# Side-chain substitutions in a minibinder against a short-chain dehydrogenase/reductase

An exposed β-strand beside a helix poses two chemical problems for a binder. The strand offers backbone groups that need precisely aligned hydrogen-bond partners, while the helix presents side chains whose shape and polarity must be matched at the same time. This study examined such a site on a short-chain dehydrogenase/reductase from a Porphyromonadaceae bacterium, using a minibinder of 72 residues. All structures and changes in binding described here were predicted by a computational model, and none was observed experimentally.

Target sequence: MIVSQQNIKNEKNSIHNRNKFRFRKIINISSSIGLSVDIPLSSVYAMSKFALEGLSEGVYYELKSQNIDIHLVEPGGFRSSLGANAFMIQPGKNSVYGEINECLNTYLESKATDIHCPHTDMEDIVKTVYKLATGEIDSFRNLVGGDAKEILDLRSNNSIEEYLQRIGSRFIR

Starting binder sequence: VTLKPDPDIIVNFNDDDDDDVPTAGAMRDGNRIMVLVKYKDGTFKVYFHESDEPVTIDLKYEDGEVVEVNIH

Computed backbone of the complex, before any changes:
């Protein structure tokens, strides 16, 4: 649990805020895969990031009632794919998923070397966190780097069946 | 100078099994410096400092976790 009722503190007479509670800001580092799944063999990672997106949206109203802001940062590109690798299904060479795993590895290798789809690094995440922390930006969702926005647009502008078919054409022969 | 974390900001980063994730990051915006430090509970703490000069950030570790953030 990223935030619980036991973790919210009441502070009277806060100099930063004249309400019942100190002004608080919660920033959750999610992934673009928490909004739109665009690679195979990542279901456990995708599930965790979708849950974080849903949790953050779900508690928004309660936190706002306590003058606490909650924000999401969704890194995309190579950084998001690298994080997915830590929790991805690792099929053996003789598994029924051998072919799709080869397509996935080829795809990830091509993205890692694609100068037109730059990866997200830690500096990009830190910069976005800084803007949220200082109030320069106030958006609930903050996509960072790579082709995250293009993939989200693809999912949002098409039926789920069309999206799955178009993404699937990258990995399914 | 020993910094204290900003008590108003919580940053969560739940990919703590990824050994390639740096334990700290920092940036400067004019005179304002922000330091992020990863902790074993899956959170980053945020530290702010003001300086118009170049700075050095030192992290003191105990038991593999940062216990002190110094800037000078």
């Amino acid at each position: 649990m990223i935030v619980s009722q036991q973790n919210i503190k009441n502070e009277k007479n806060s100099i930063h805020n004249r309400n019942k509670f100190r002004f608080r800001k919660i920033i959750n580092i999610s992934s673009s895969i928490g909004l739109s799944v665009d690679i195979p063999l990542s279901s456990v990672y995708a599930m965790s990031k979708f849950a974080l997106e849903g949790l953050s949206e779900g508690v928004y109203y309660e936190l706002k009632s306590q003058n606490i802001d909650i924000h999401l940062v969704e890194p995309g590109g190579f950084r998001s794919s690298l994080g997915a690798n830590a929790f991805m299904i690792q099929p053996g060479k003789n598994s029924v998923y051998g072919e799709i795993n080869e397509c996935l590895n080829t795809y990830l290798e091509s993205k890692a070397t694609d100068i037109h789809c730059p990866h997200t690094d830690m500096e990009d995440i830190v910069k976005t966190v800084y803007k949220l922390a200082t109030g320069e930006i106030d958006s609930f969702r903050n996509l960072v780097g790579g082709d995250a926005k293009e993939i989200l647009d693809l999912r949002s502008n098409n039926s789920i069946e069309e999206y799955l078919q178009r993404i699937g054409s990258r990995f399914i022969r | 100078v020993t910094l204290k974390p900003d008590p108003d900001i919580i940053v969560n980063f739940n990919d703590d099994d990824d050994d390639d994730v740096p334990t700290a990051g920092a940036m400067r915006d004019g005179n304002r410096i922000m330091v992020l430090v990863k902790y074993k509970d899956g959170t980053f703490k945020v530290y702010f400092h003001e300086s118009d000069e170049p700075v050095t950030i030192d992290l003191k570790y105990e038991d593999g976790e940062v216990v002190e953030v110094n800037i000078h």

In the starting model, the binder's first strand paired with the target strand running from K25 to I29. Its other strands faced the helical target surface between M122 and T134, and its loop residues D8 and D15 formed salt bridges with target R22 and K49, respectively. Each design carried a single substitution and was compared with the template, meaning the best design up to that point.

## 1. D to A at position 29

Binder D29, in the second strand, lay against target Y130 and hydrogen-bonded to it. Its replacement with alanine was predicted to be deleterious, and the starting sequence remained the template. The variant could not be placed reliably on the target. Alanine cannot accept a side-chain hydrogen bond, so the loss of a polar partner for the tyrosine was a likely cause.

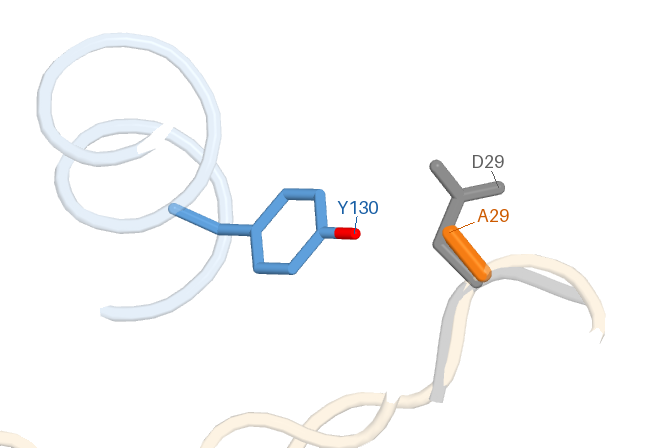
D to A at position 29 beside target Y130, with the old side chain in gray, the new one in orange and target residues in blue. Throughout, dashed lines are the polar contacts of just the one model drawn; the text follows the consensus of the predictions, so the two can differ.

## 2. R to A at position 32

In the third strand, binder R32 rested against target Y130 and T134. Shortening it to alanine was predicted to be strongly deleterious and was not retained. No dependable binding mode emerged. Arginine can lay its long chain and flat guanidinium group along an aromatic ring, and a methyl group presumably left that surface uncovered.

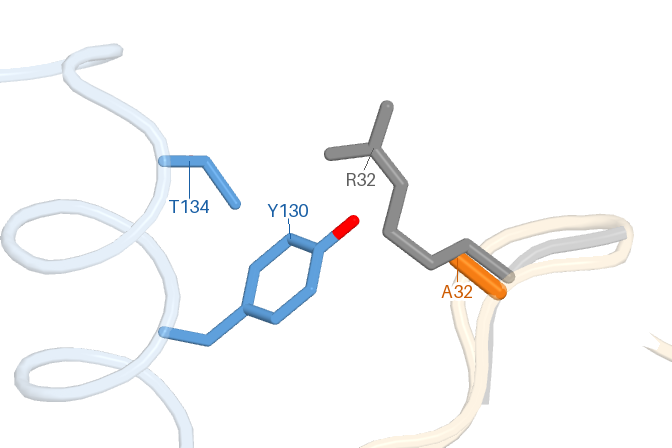
R to A at position 32, shown with target Y130 and T134.

## 3. I to T at position 10

Binder I10 belonged to the first strand and made backbone hydrogen bonds with target K25 and I27. Threonine here was predicted to be beneficial, and this design became the template. The same backbone bonds persisted, so the contacts did not explain the gain. One possibility was that threonine kept the β-branching that suits a strand while exposing less hydrophobic surface to water.

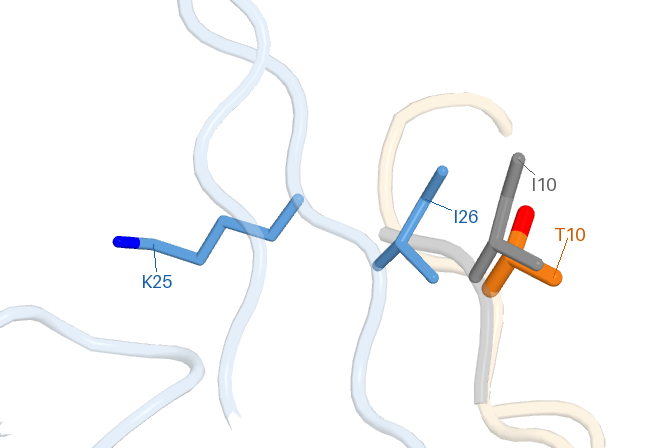
I to T at position 10, shown with target K25 and I26.

## 4. V to M at position 11

The next binder residue, V11, nestled against target I27 and I29. The model predicted methionine to be deleterious, leaving the template unchanged. The binder adopted a different orientation, in which M11 had no consistent partner on the target. A compact, branched side chain probably suited the paired strands better than a long, flexible one.

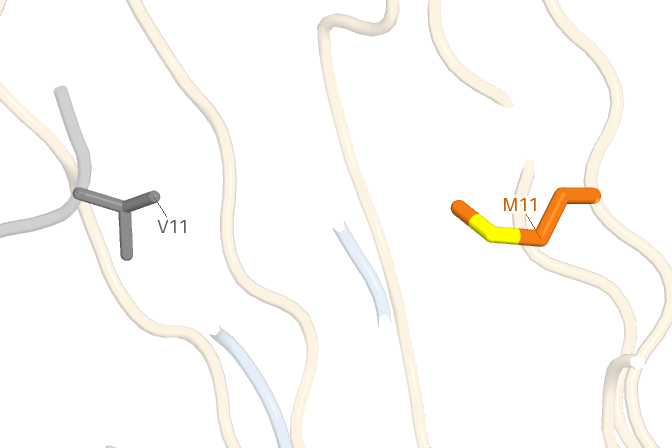
V to M at position 11, with the earlier binder superimposed on the variant's pose and no target residue near enough to be drawn.

## 5. N to D at position 14

Binder N14 occupied a loop and made no persistent contact with the target. Introducing aspartate was predicted to be deleterious, so asparagine stayed. D14 only grazed target K49, and the binder shifted, bringing its F13 against target I125 while separating its D8 from target R22. The added charge formed no salt bridge and may have been poorly tolerated in an already acidic loop.

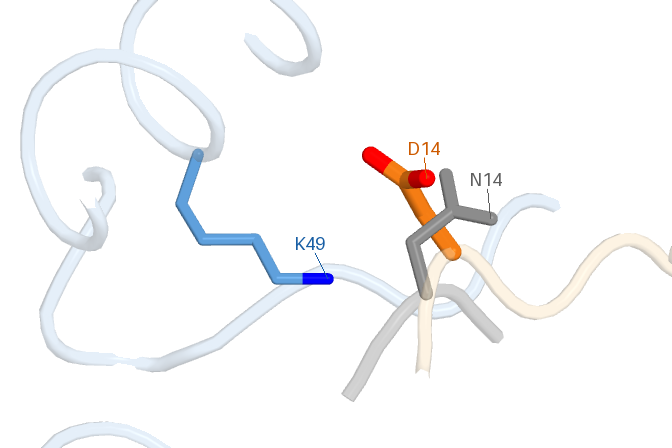
N to D at position 14, shown with target K49.

## 6. M to F at position 34

From the third strand, binder M34 reached target V126, V129 and Y130. Phenylalanine was predicted to be deleterious and was set aside. The ring touched the same residues, but the binder moved, losing the contacts of its P22, R32 and L36 with target M122, Y130 and V129, respectively. A rigid ring apparently fitted this space only at its neighbors' expense.

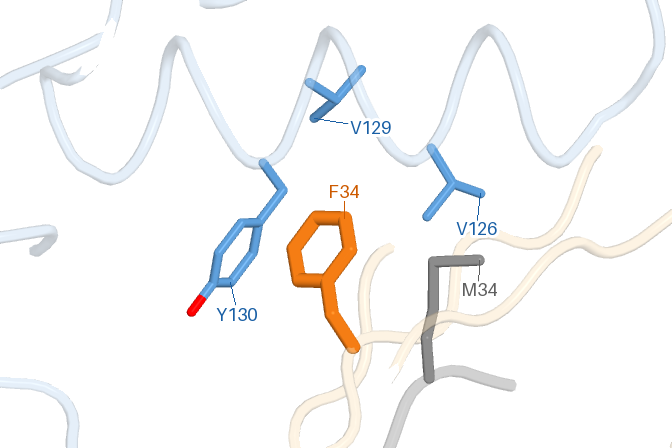
M to F at position 34 near target V126, V129 and Y130, with the earlier binder superimposed on the variant's pose.

## 7. D to P at position 20

Binder D20, a loop residue, made only glancing contact with target S80. The prediction for proline was strongly deleterious, and the template was kept. P20 settled against target L82 and G83 as the binder shifted. Binder L36 gained target M122, but binder F48 lost target T134. Since aspartate had contributed little directly, it may instead have supported the loop's conformation.

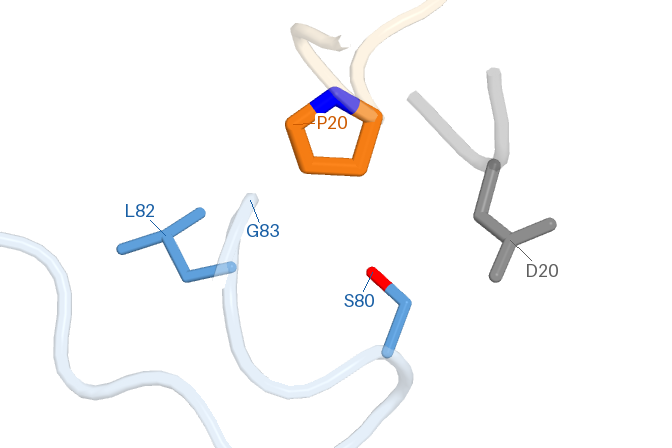
D to P at position 20, shown with target S80, L82 and G83.

## 8. G to D at position 25

In the second strand, binder G25 lay just within reach of target V126. An aspartate at this position was predicted to be strongly deleterious and was discarded. The resulting complex was too uncertain to interpret. The substitution would have directed a carboxylate toward nonpolar helix residues, where shedding its water would probably have gone uncompensated.

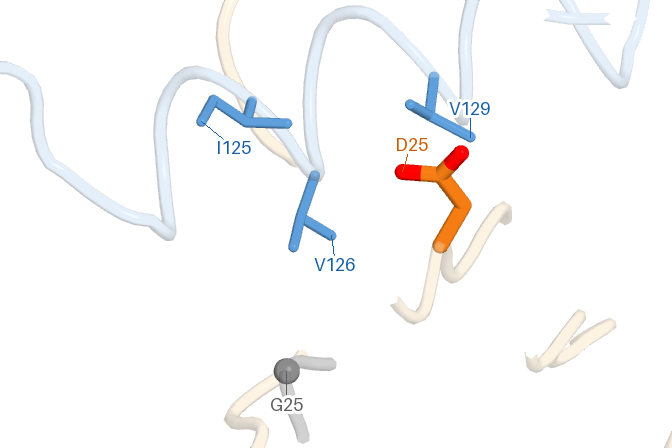
G to D at position 25 near target I125, V126 and V129, with the variant superimposed on the template's pose.

## 9. I to R at position 9

Binder I9, in the first strand, made hydrophobic contact with target A133. Exchanging it for arginine was predicted to be deleterious, and isoleucine was retained. The binder docked differently, with R9 holding no lasting contact. A long, charged side chain was probably a poor match for the small nonpolar surface of the alanine.

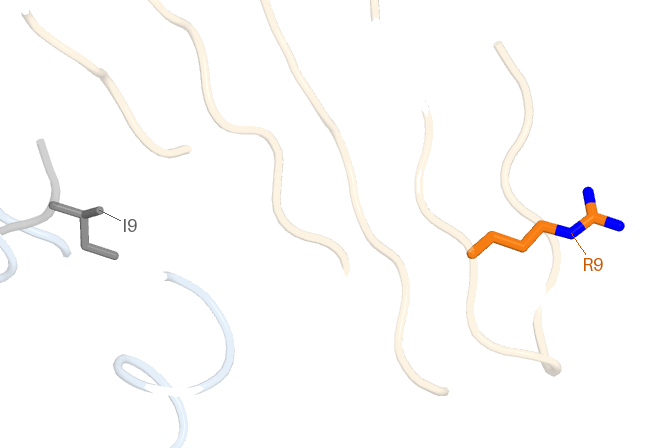
I to R at position 9, with the earlier binder superimposed on the variant's pose and no target residue within drawing range.

## 10. D to H at position 20

This design replaced binder D20, the loop residue that brushed target S80, with histidine. It was predicted to be strongly deleterious and was not carried forward. The model found no convincing arrangement of the complex. Histidine and proline differ greatly, so their similar outcomes suggested that the loop depended on something both removed, perhaps aspartate's charge or its local hydrogen bonding.

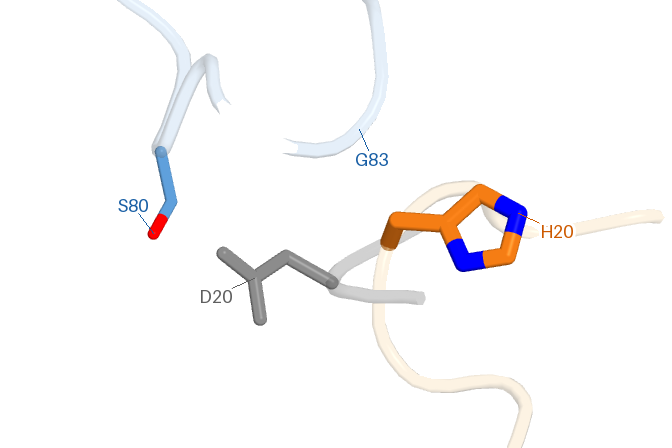
D to H at position 20 near target S80 and G83, with the variant superimposed on the template's pose.

## 11. P to E at position 22

Binder P22 sat in a loop against target M122. Glutamate was predicted to be deleterious there, and the template stood. E22 hydrogen-bonded to target S81, but with the binder in another orientation. The new bond seemingly did not repay the loss of a nonpolar contact and of proline's restraint on the backbone.

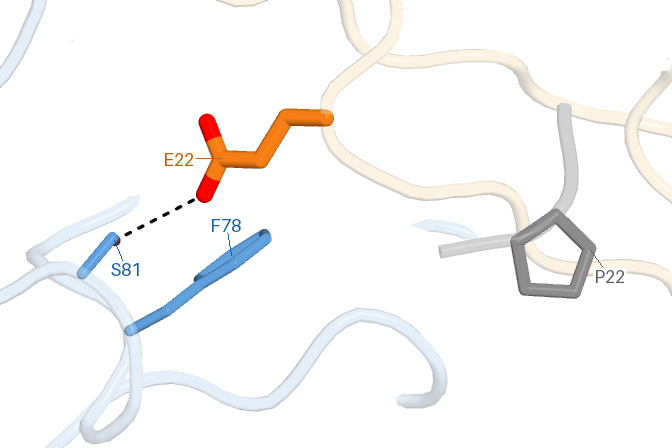
P to E at position 22 near target F78 and S81, with the earlier binder superimposed on the variant's pose.

## 12. M to I at position 34

Here isoleucine replaced binder M34, which lay across target V126, V129 and Y130. The substitution was predicted to be strongly deleterious, so methionine remained. The binder's placement became unreliable. Taken with the phenylalanine design, this implied that hydrophobicity alone was insufficient and that the position favored methionine's flexible, unbranched chain.

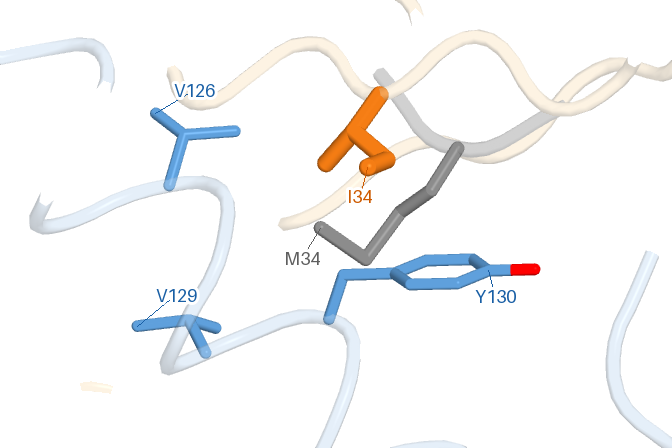
M to I at position 34, shown with target V126, V129 and Y130.

## 13. L to R at position 36

In the template, L36 of the binder's third strand leaned on target V129. Arginine was predicted to be strongly deleterious and was rejected. No well-supported complex was obtained. In the template's arrangement, the guanidinium group would have faced hydrophobic target residues, probably with nothing to balance its charge.

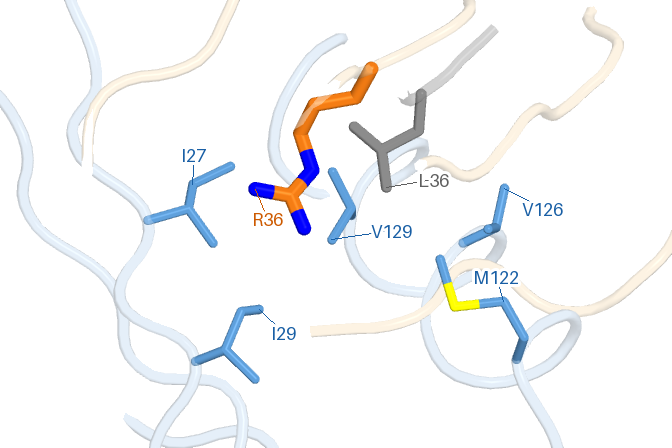
L to R at position 36 near target I27, I29, M122, V126 and V129, with the variant superimposed on the template's pose.

## 14. N to F at position 12

Binder N12 paired through its backbone with target I27 and I29 and also hydrogen-bonded to target N28. Substituting phenylalanine was predicted to be deleterious, and the template did not change. F12 preserved the backbone pairing and met target M1 and I26, but the bond to N28 disappeared. That polar interaction appeared to be worth more than the added nonpolar contact.

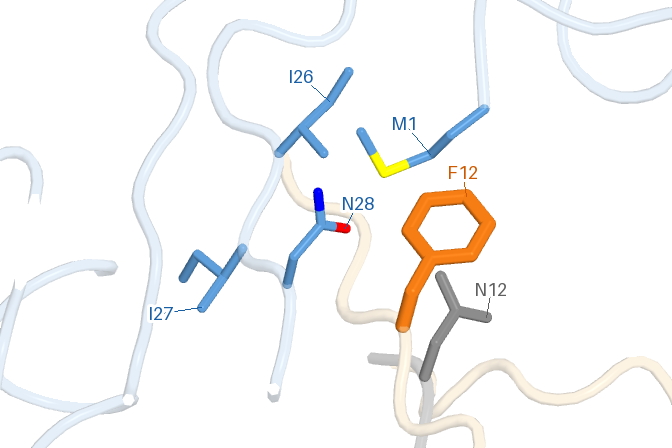
N to F at position 12, shown with target M1, I26, I27 and N28.

## 15. F to L at position 13

Just beyond the first strand, binder F13 rested on target I29. Leucine in its place was predicted to be strongly deleterious and was not adopted. The model could not settle on a trustworthy binding mode. Although still hydrophobic, leucine probably lacked the reach and broad face of an aromatic ring.

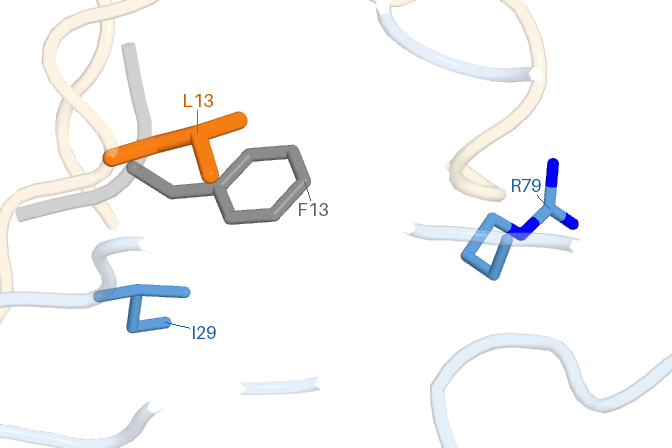
F to L at position 13, shown with target I29 and R79.

## 16. R to H at position 32

Histidine was substituted for binder R32, which adjoined target Y130 and T134. The predicted effect was strongly deleterious, and arginine was kept. As with alanine, the position of the binder was left uncertain. Both replacements were shorter and largely uncharged, suggesting that arginine's length, its charge or both were needed.

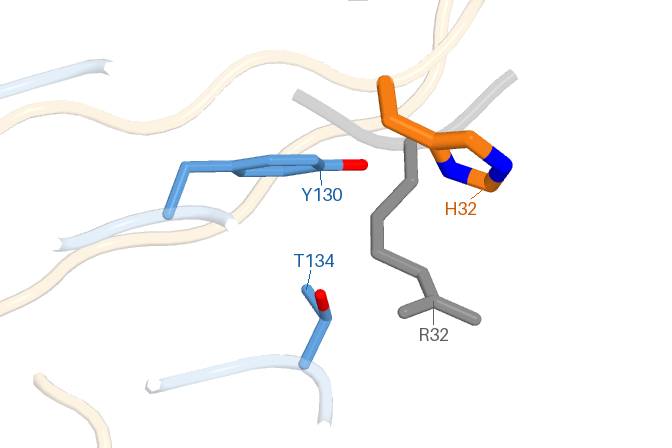
R to H at position 32, shown with target Y130 and T134.

## 17. G to L at position 25

This design placed leucine at binder G25, which had only skimmed target V126. The substitution was predicted to be beneficial and joined T10 in the template. L25 fitted against target M122 and V126, and binder F13 now also reached target M122 and I125. Binder P22 lost target M122, and the salt bridge from binder D8 to target R22 broke. Leucine probably filled a hydrophobic gap well enough to outweigh those losses, consistent with aspartate's opposite effect.

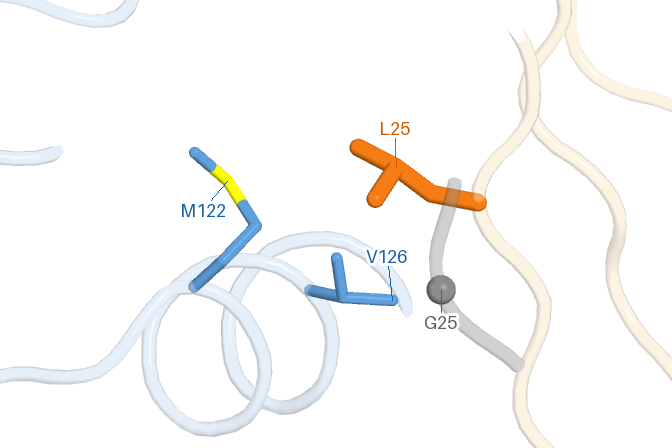
G to L at position 25, shown with target M122 and V126.

## 18. F to W at position 13

In the updated template, binder F13 touched target I29, M122 and I125. Enlarging it to tryptophan was predicted to be beneficial, and the substitution was retained. W13 engaged the same residues, so the gain probably came from fuller coverage by the indole ring. The leucine design had pointed to the same preference for a large aromatic group, although on an earlier template.

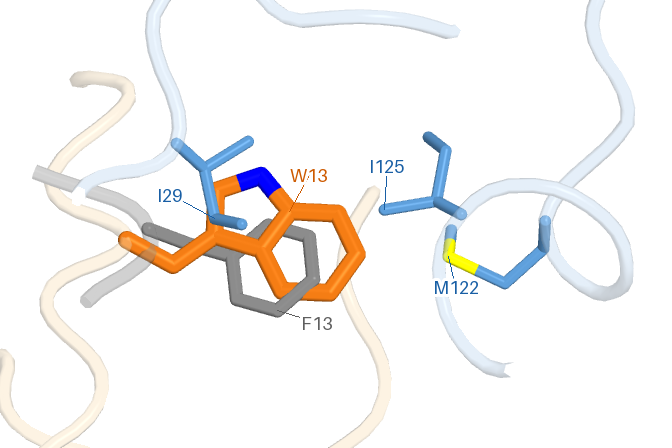
F to W at position 13, shown with target I29, M122 and I125.

## The resulting design and the requirements of the site

The best design combined I to T at position 10, G to L at position 25 and F to W at position 13. Together these were predicted to be strongly beneficial relative to the starting binder, and the interface was modelled with confidence.

Final binder sequence: VTLKPDPDITVNWNDDDDDDVPTALAMRDGNRIMVLVKYKDGTFKVYFHESDEPVTIDLKYEDGEVVEVNIH

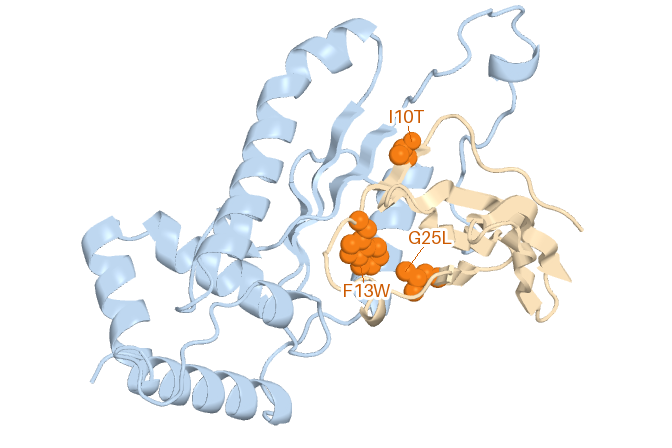
The whole final complex, with the target in pale blue, the binder in pale orange and side chains that differ from the start as orange spheres.

The predictions favored a binder that paired with the target strand through the backbone of positions 10 and 12. Along this edge they preferred isoleucine at 9 for target A133, threonine at 10, compact valine at 11 for target I27 and I29, and asparagine at 12 to hydrogen-bond with target N28. Binder D15 kept its salt bridge with target K49, although its contribution was not tested.

For the hydrophobic surface formed by target I29, M122, I125, V126 and V129, the predictions favored tryptophan at binder position 13, leucine at 25 and 36, and flexible methionine at 34. Around target Y130, they favored hydrogen-bonding aspartate at 29 and long arginine at 32, accompanied by the untested M27 and F48.

The predictions disfavored charged side chains facing nonpolar surface at positions 9, 22, 25 and 36, a smaller residue at 13, and rigid or β-branched replacements at 34. They also argued for preserving the binder's loop residues N14 and D20, whose sparse contacts had been a poor guide to the predicted cost of replacing them.